# Side-chain swaps in a minibinder against a putative monooxygenase

The target is a putative monooxygenase.

Target sequence: MTYLLQVDFKMNGPFGDEMAEAFTDLAKSINEEDGFMWKVWTENPETNEAGGIYMFETKETAEKYLNMHSKRLSGFGVTDLNAKIFAINSKLTAINKGPIN

Starting minibinder sequence: MSKKELKKEHERAIRKGIRFLSNFIRLMASGEEDYSPDDLRLAIKMTKYYLRKHGDKNSKFYKKAKKKAEKYFKELEKLIEELQ

The two are predicted to dock like this:
């Protein structure tokens, strides 16, 4: 059963191509995390928010990553982290062709 | 947003970047966290971005902030070398 981690927080940039340039090494490192399947990087420069939607193979690997990542974000002074872990409803998601299997 | 409000927002962003640097140094020194060299390099990158993007190079605020950030860059670069 796969689990979704959703994260958002306030960030005053970088966004867009500058975000991609600054975070390329972080993005590559995430591919090596236990149970990691994929990530969508999210941003909203109008509200100064950034984050991601992650898919993990298990709840335990999602929780492990979130624990480590929240400590990293704390070092950046993030105090408004919104982070949630959800199980995926496979039957409903398959109807809409969500990429969970 | 007024010019005064925008200036305050930019100064907050720069202070936040400098706080990134000091937090990484403090947490590493206390042993509470074991950040990687790449985490420390990212902290440096982010603060340089905030100084470049939001700084008013003619302001007293900017000159003080840049001097403080450069001190922290040196400390972080030293930590990166020690971890390699």
């Amino acid at each position: 059963m796969t689990y979704l981690l959703q994260v958002d927080f306030k960030m005053n940039g970088p966004f867009g191509d500058e975000m991609a340039e600054a975070f390329t090494d972080l993005a590559k490192s995430i591919n090596e995390e236990d149970g990691f399947m994929w990530k969508v990087w999210t941003e909203n420069p109008e509200t100064n928010e950034a984050g991601g939607i992650y898919m993990f193979e298990t709840k335990e690997t999602a929780e492990k990553y979130l624990n480590m990542h929240s400590k990293r974000l704390s070092g950046f002074g993030v105090t408004d982290l919104n982070a949630k872990i959800f199980a995926i409803n496979s039957k409903l998601t398959a109807i809409n062709k969500g990429p969970i299997n | 947003m007024s010019k005064k409000e925008l200036k305050k927002e930019h100064e907050r962003a720069i202070r936040k970047g400098i706080r990134f640097l000091s937090n990484f140094i403090r947490l590493m020194a206390s042993g509470e966290e074991d950040y990687s060299p790449d985490d420390l390099r990212l902290a440096i990158k982010m603060t340089k971005y905030y100084l470049r993007k939001h700084g008013d190079k003619n302001s007293k605020f900017y000159k003080k902030a840049k001097k403080k950030a450069e001190k922290y860059f040196k400390e972080l670069e030293k930590l990166i070398e020690e971890l390699q």

Every structure and binding outcome described here is computed, not measured.

## The target's N12 loop and the helices bearing D25 and R72

Round 1 swaps A13→I in the binder's first helix, and predicted affinity is much higher. Alanine has no consistent partner, whereas isoleucine reaches target loop residue N12, which also gains a hydrogen bond from binder K16. The larger side chain probably fills a gap beside the loop. I13 enters the baseline, the best design so far.

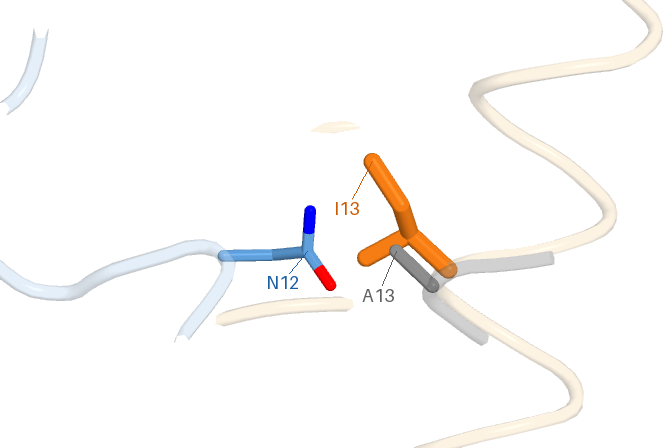
A13→I beside target N12, with the old side chain gray, the new one orange and target residues blue. The close-ups each come from a single predicted structure, whose polar contacts are dashed; the text follows the consensus of the predictions, so the two can differ.

In round 2, D39→E in the binder's second helix is expected to hurt. Either acid forms a salt bridge with target R72, but binder E33 and Y35 lose contacts with target K71. The extra length may shift the neighboring binder loop in this setting, and D39 stays.

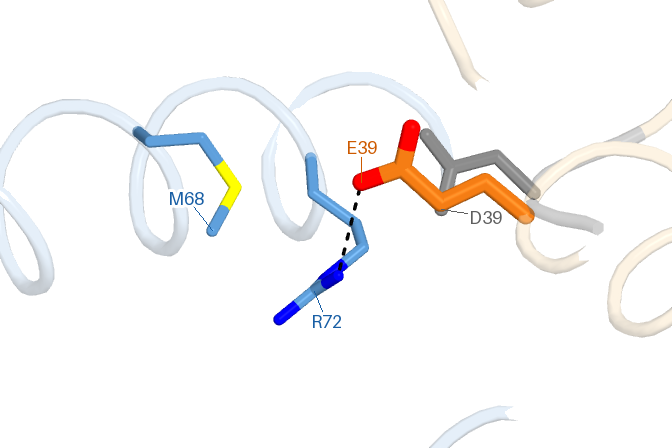
D39→E with target M68 and R72.

Round 3 makes the adjacent swap D38→M, and the modelled interaction gets stronger. Aspartate sits near the like charge of target D25, while methionine lies against target D25, L26 and S29. Relief of repulsion and added nonpolar contact may both contribute. M38 is carried forward.

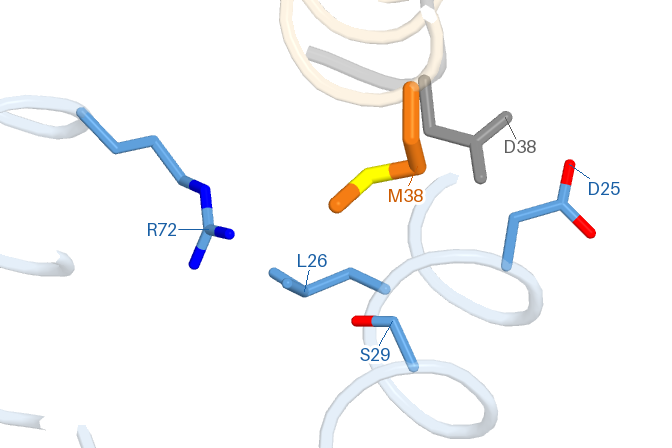
D38→M with target D25, L26, S29 and R72.

## The nonpolar surface around target F23, L26 and F76

With M46→E in round 4, predicted affinity is much lower. From the second helix, methionine touches target M11, P14, F23 and F76; glutamate retains only F76. Placing a charge among these nonpolar groups probably costs hydration with little in return, and the baseline keeps M46.

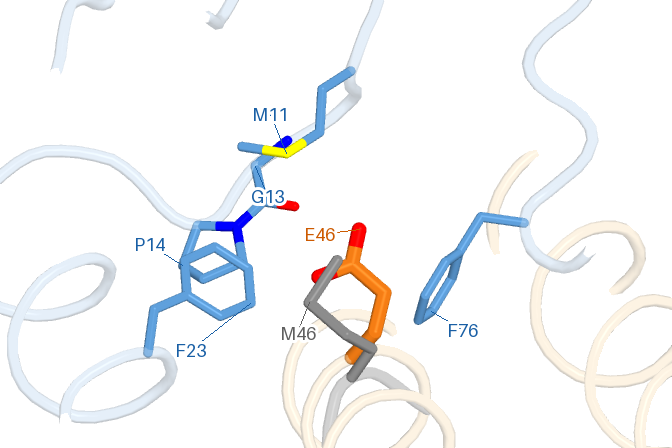
M46→E with target M11, G13, P14, F23 and F76.

Round 5 tests M38→Y, and the predicted effect is negative. Tyrosine still meets target D25 and S29 but misses L26. A rigid ring seems less able than flexible methionine to reach that leucine, so M38 remains.

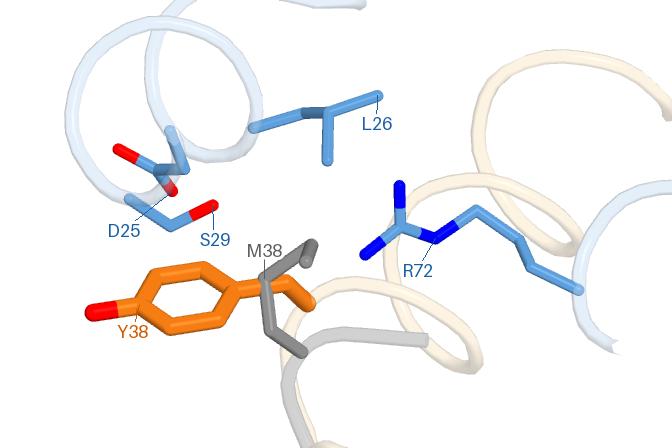
M38→Y with target D25, L26, S29 and R72.

The round 6 variant, F20→Y in the first helix, is expected to be a weaker binder and is set aside. Both rings rest against target F76, so the contacts do not explain the loss. The added hydroxyl may be poorly accommodated there.

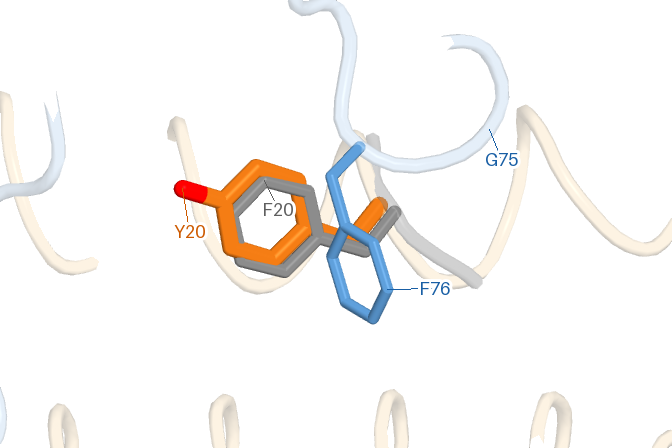
F20→Y beside target G75 and F76.

## The target stretch from N12 to E18

Round 7 introduces K16→N in the first helix, which lowers predicted affinity. Lysine donates a hydrogen bond to target N12, while asparagine finds no lasting partner, probably because it is too short. Binder N23 also loses its hydrogen bond to the target G75 backbone. K16 is retained.

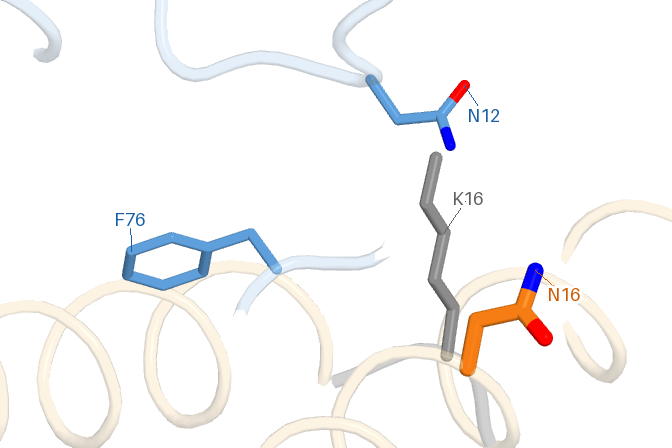
K16→N with target N12 and F76.

Y49→T, in round 8, leaves predicted affinity about the same. The second-helix tyrosine covers target G13, P14 and E18, whereas threonine reaches only P14. Binder Y50 and K53 pick up contacts with target G13 and E18, respectively, which may compensate. The baseline keeps Y49.

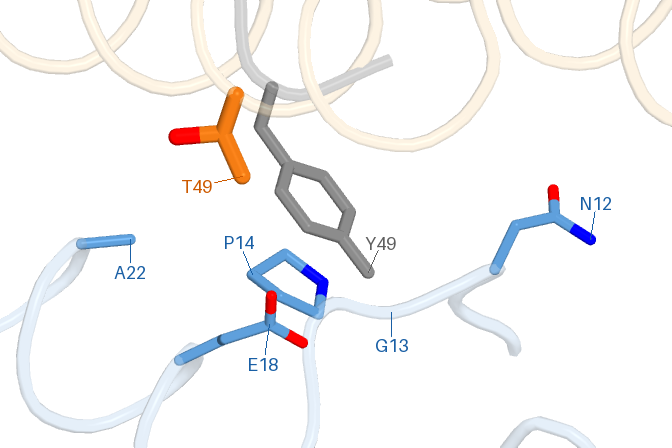
Y49→T with target N12, G13, P14, E18 and A22.

## Target G75 and F76 and the flank at A22

In round 9, F24→N in the first helix weakens the modelled interaction. Phenylalanine lies across target G75 and F76, which asparagine only grazes. A small polar group appears to be a poor cover for this surface, and F24 stays.

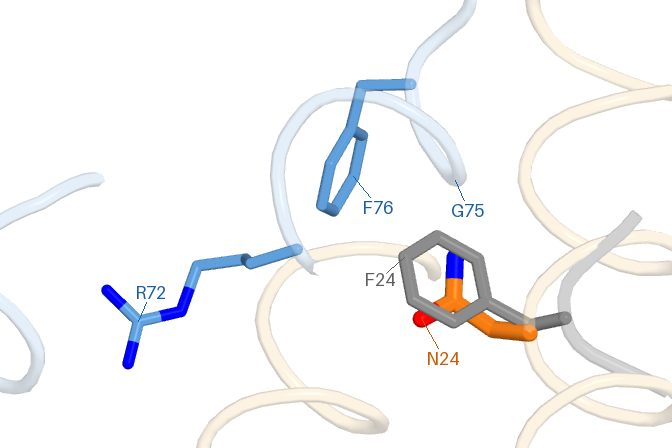
F24→N with target R72, G75 and F76.

Round 10 combines F20→Y/N23→D/D39→N/K45→R, with a strongly negative predicted effect. Binder position 23 loses its hydrogen bond to the target G75 backbone, and position 39 trades its salt bridge with target R72 for a hydrogen bond. Binder Y20 touches target G75 as well as F76, while R45 preserves the contacts with target A22. F20→Y is unfavorable alone, but the share of each swap here is unresolved. None is kept.

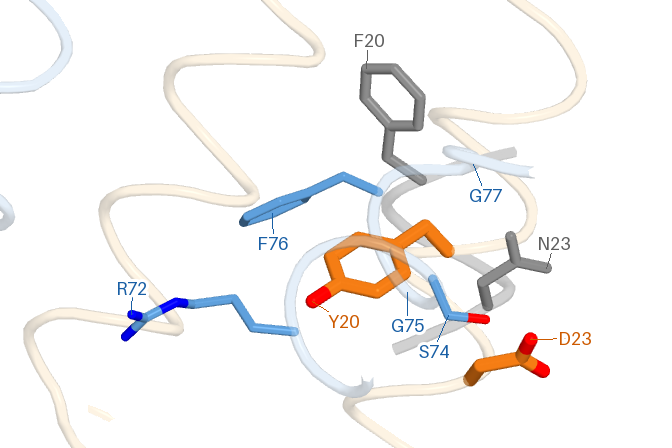
F20→Y and N23→D with target R72 and S74 through G77.

F24→M is expected to hurt in round 11 and is not adopted. Methionine still touches target G75 and F76, yet binder K16, N23 and Y35 lose hydrogen bonds to the target. Taken with the asparagine result, this suggests that the ring's shape matters as well as its nonpolar character.

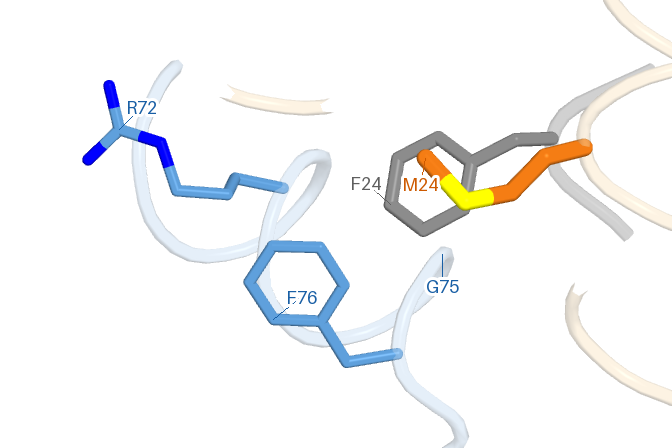
F24→M with target R72, G75 and F76.

Round 12 places K45→V in the second helix, and the predicted effect is neutral. Valine stays against target A22 but cannot hydrogen bond to its backbone as lysine does. That bond may be worth little, or new contacts, including those of binder L42 with target L26 and R72, may offset it. K45 remains.

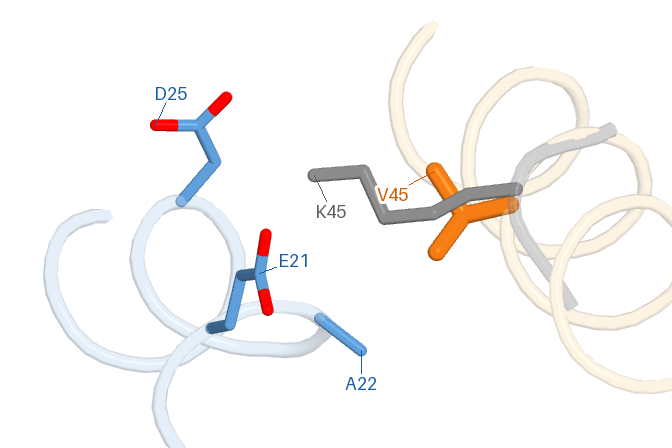
K45→V with target E21, A22 and D25.

After A43→W in round 13, the modelled interaction gets much weaker. The second-helix alanine sits against target F76. Tryptophan also reaches target R72, but hydrogen bonds from binder K16, N23 and Y35 disappear. Its bulk probably disturbs a close fit, and the baseline retains A43.

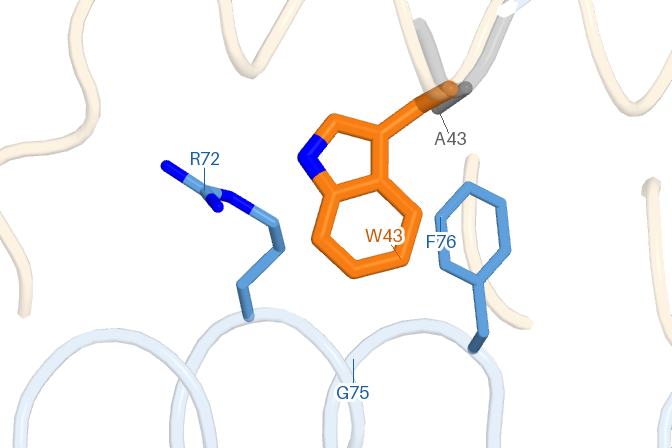
A43→W with target R72, G75 and F76.

## The target's N12 loop and the K71 to G77 segment

Round 14 tests Y50→Q in the second helix, and predicted affinity falls sharply. Tyrosine leans on target N12 and hydrogen bonds to the target G13 backbone; glutamine hardly reaches either. Binder K16 and N23 lose hydrogen bonds too, suggesting that the long, rigid tyrosine helps seat the binder. Y50 stays.

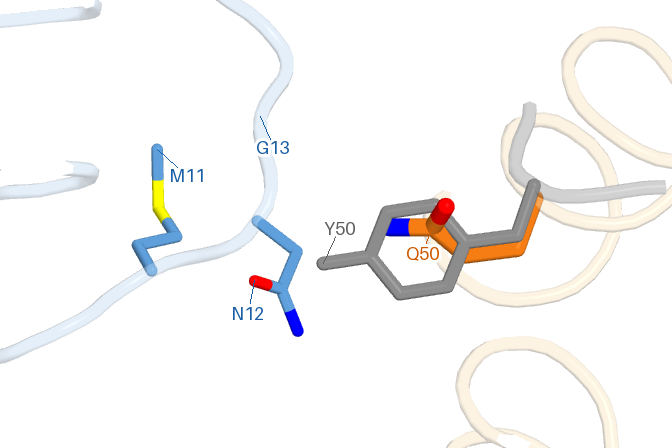
Y50→Q with target M11, N12 and G13.

Round 15 combines F20→V/E33→K/D39→E/E81→K, and the result is expected to be a stronger binder. Binder V20 keeps the contact with target F76, and E39 lies along target R72 while maintaining the salt bridge. Binder loop position 33 lets go of target K71, and position 81, in the third helix, has no stable target contact before or after. Binder K16 moves its hydrogen bond from target N12 to the target G77 backbone.

These contacts do not clearly explain the gain, and no single swap can take the credit, especially as D39→E is unfavorable alone on an earlier baseline. All four swaps are carried forward.

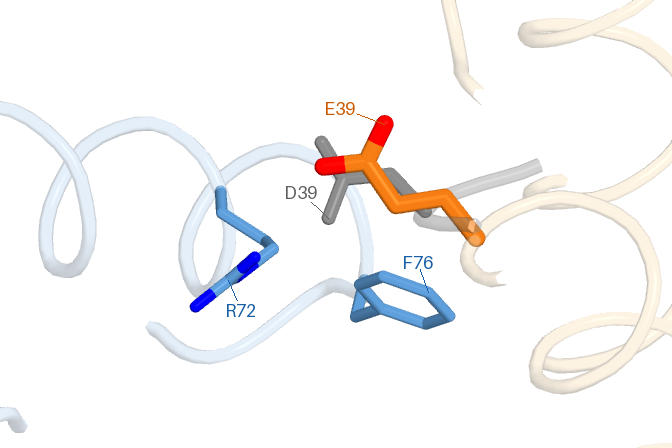
D39→E with target R72 and F76.

For K16→L/E39→M/A43→L/K45→R in round 16, predicted affinity is far lower. Binder L16 loses the hydrogen bond to target G77, and M39 touches target R72 and F76 without a salt bridge. Binder L43 brings more bulk against target F76, while R45 only skims target A22 and D25. Lost polar pairing and crowding are both plausible causes, and the baseline is unchanged.

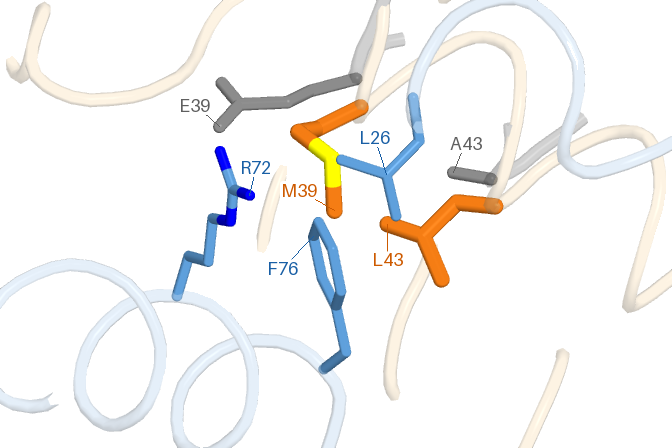
E39→M and A43→L with target L26, R72 and F76.

Round 17 reverses a loop swap with K33→E, and the modelled interaction is about as strong as before. Glutamate forms a salt bridge with target K71, where lysine has no regular partner. Charge here therefore seems to matter little and is unlikely to explain round 15. K33 stays.

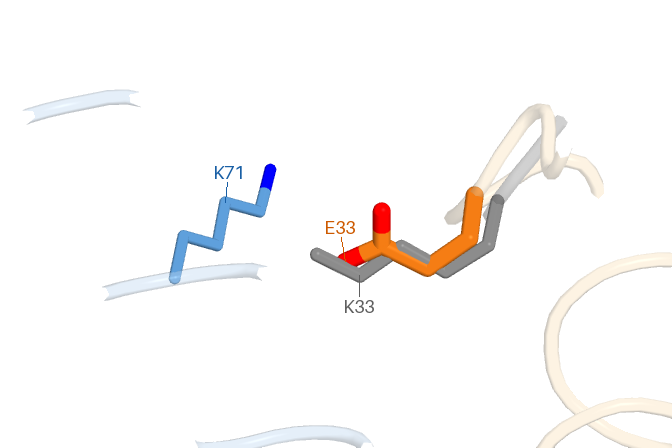
K33→E beside target K71.

In round 18, I13→R/K16→R/F24→G/K45→R is expected to hurt greatly. Binder position 13 leaves target N12 for G77, and position 16 shifts its hydrogen bond from the backbone of target G77 to that of G75. Glycine gives up the ring's contacts with target G75 and F76, although binder R45 adds a hydrogen bond to target A22. The first helix appears to settle differently, but the swaps' effects cannot be separated. None is adopted.

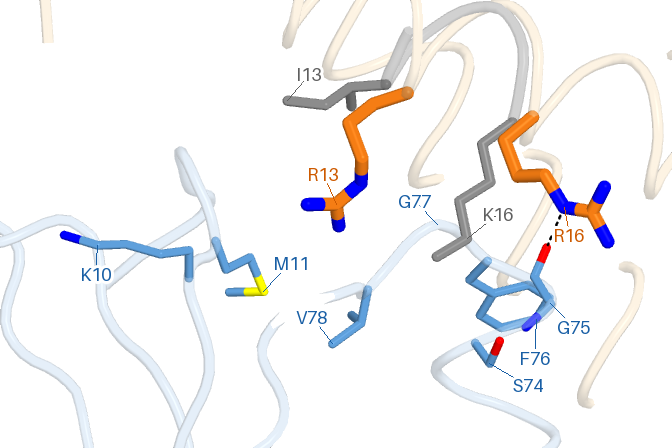
K16→R and I13→R, with the old binder laid onto the new pose, near target K10, M11 and S74 through V78.

## The whole interface

The best design is the round 15 variant, which carries A13→I/F20→V/E33→K/D38→M/D39→E/E81→K. Its interface is modelled with confidence, and its predicted affinity is much higher than that of the starting design.

Final sequence: MSKKELKKEHERIIRKGIRVLSNFIRLMASGEKDYSPMELRLAIKMTKYYLRKHGDKNSKFYKKAKKKAEKYFKELEKLIKELQ

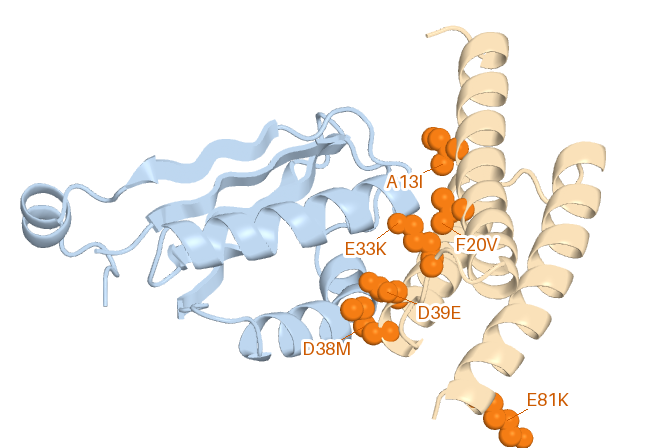
The final complex, with the target pale blue, the binder pale orange and side chains that differ from the start as orange spheres.

The predictions favor a closely fitted nonpolar center around target F23 and F76, supplied by binder V20, F24, L42, A43 and M46. Among the residues tried, they prefer an aromatic ring at binder position 24, a small side chain at 43 and methionine at 46. Position 20 accepts phenylalanine or, alongside other swaps, valine. L42 is never varied, so its role is inferred from contacts alone.

Around that center, the models favor binder I13 and Y50 against the target's N12 loop, a long hydrogen-bond donor at binder position 16, flexible M38 reaching target L26, and an acid at binder position 39 facing target R72. The better length for that acid may depend on its neighbors. Binder positions 33, 45 and 49 tolerate the single swaps tested.

The predictions argue against acids at binder positions 38 and 46, bulk at 43, tyrosine at 20 or 38, and shorter polar replacements at 16, 24 or 50.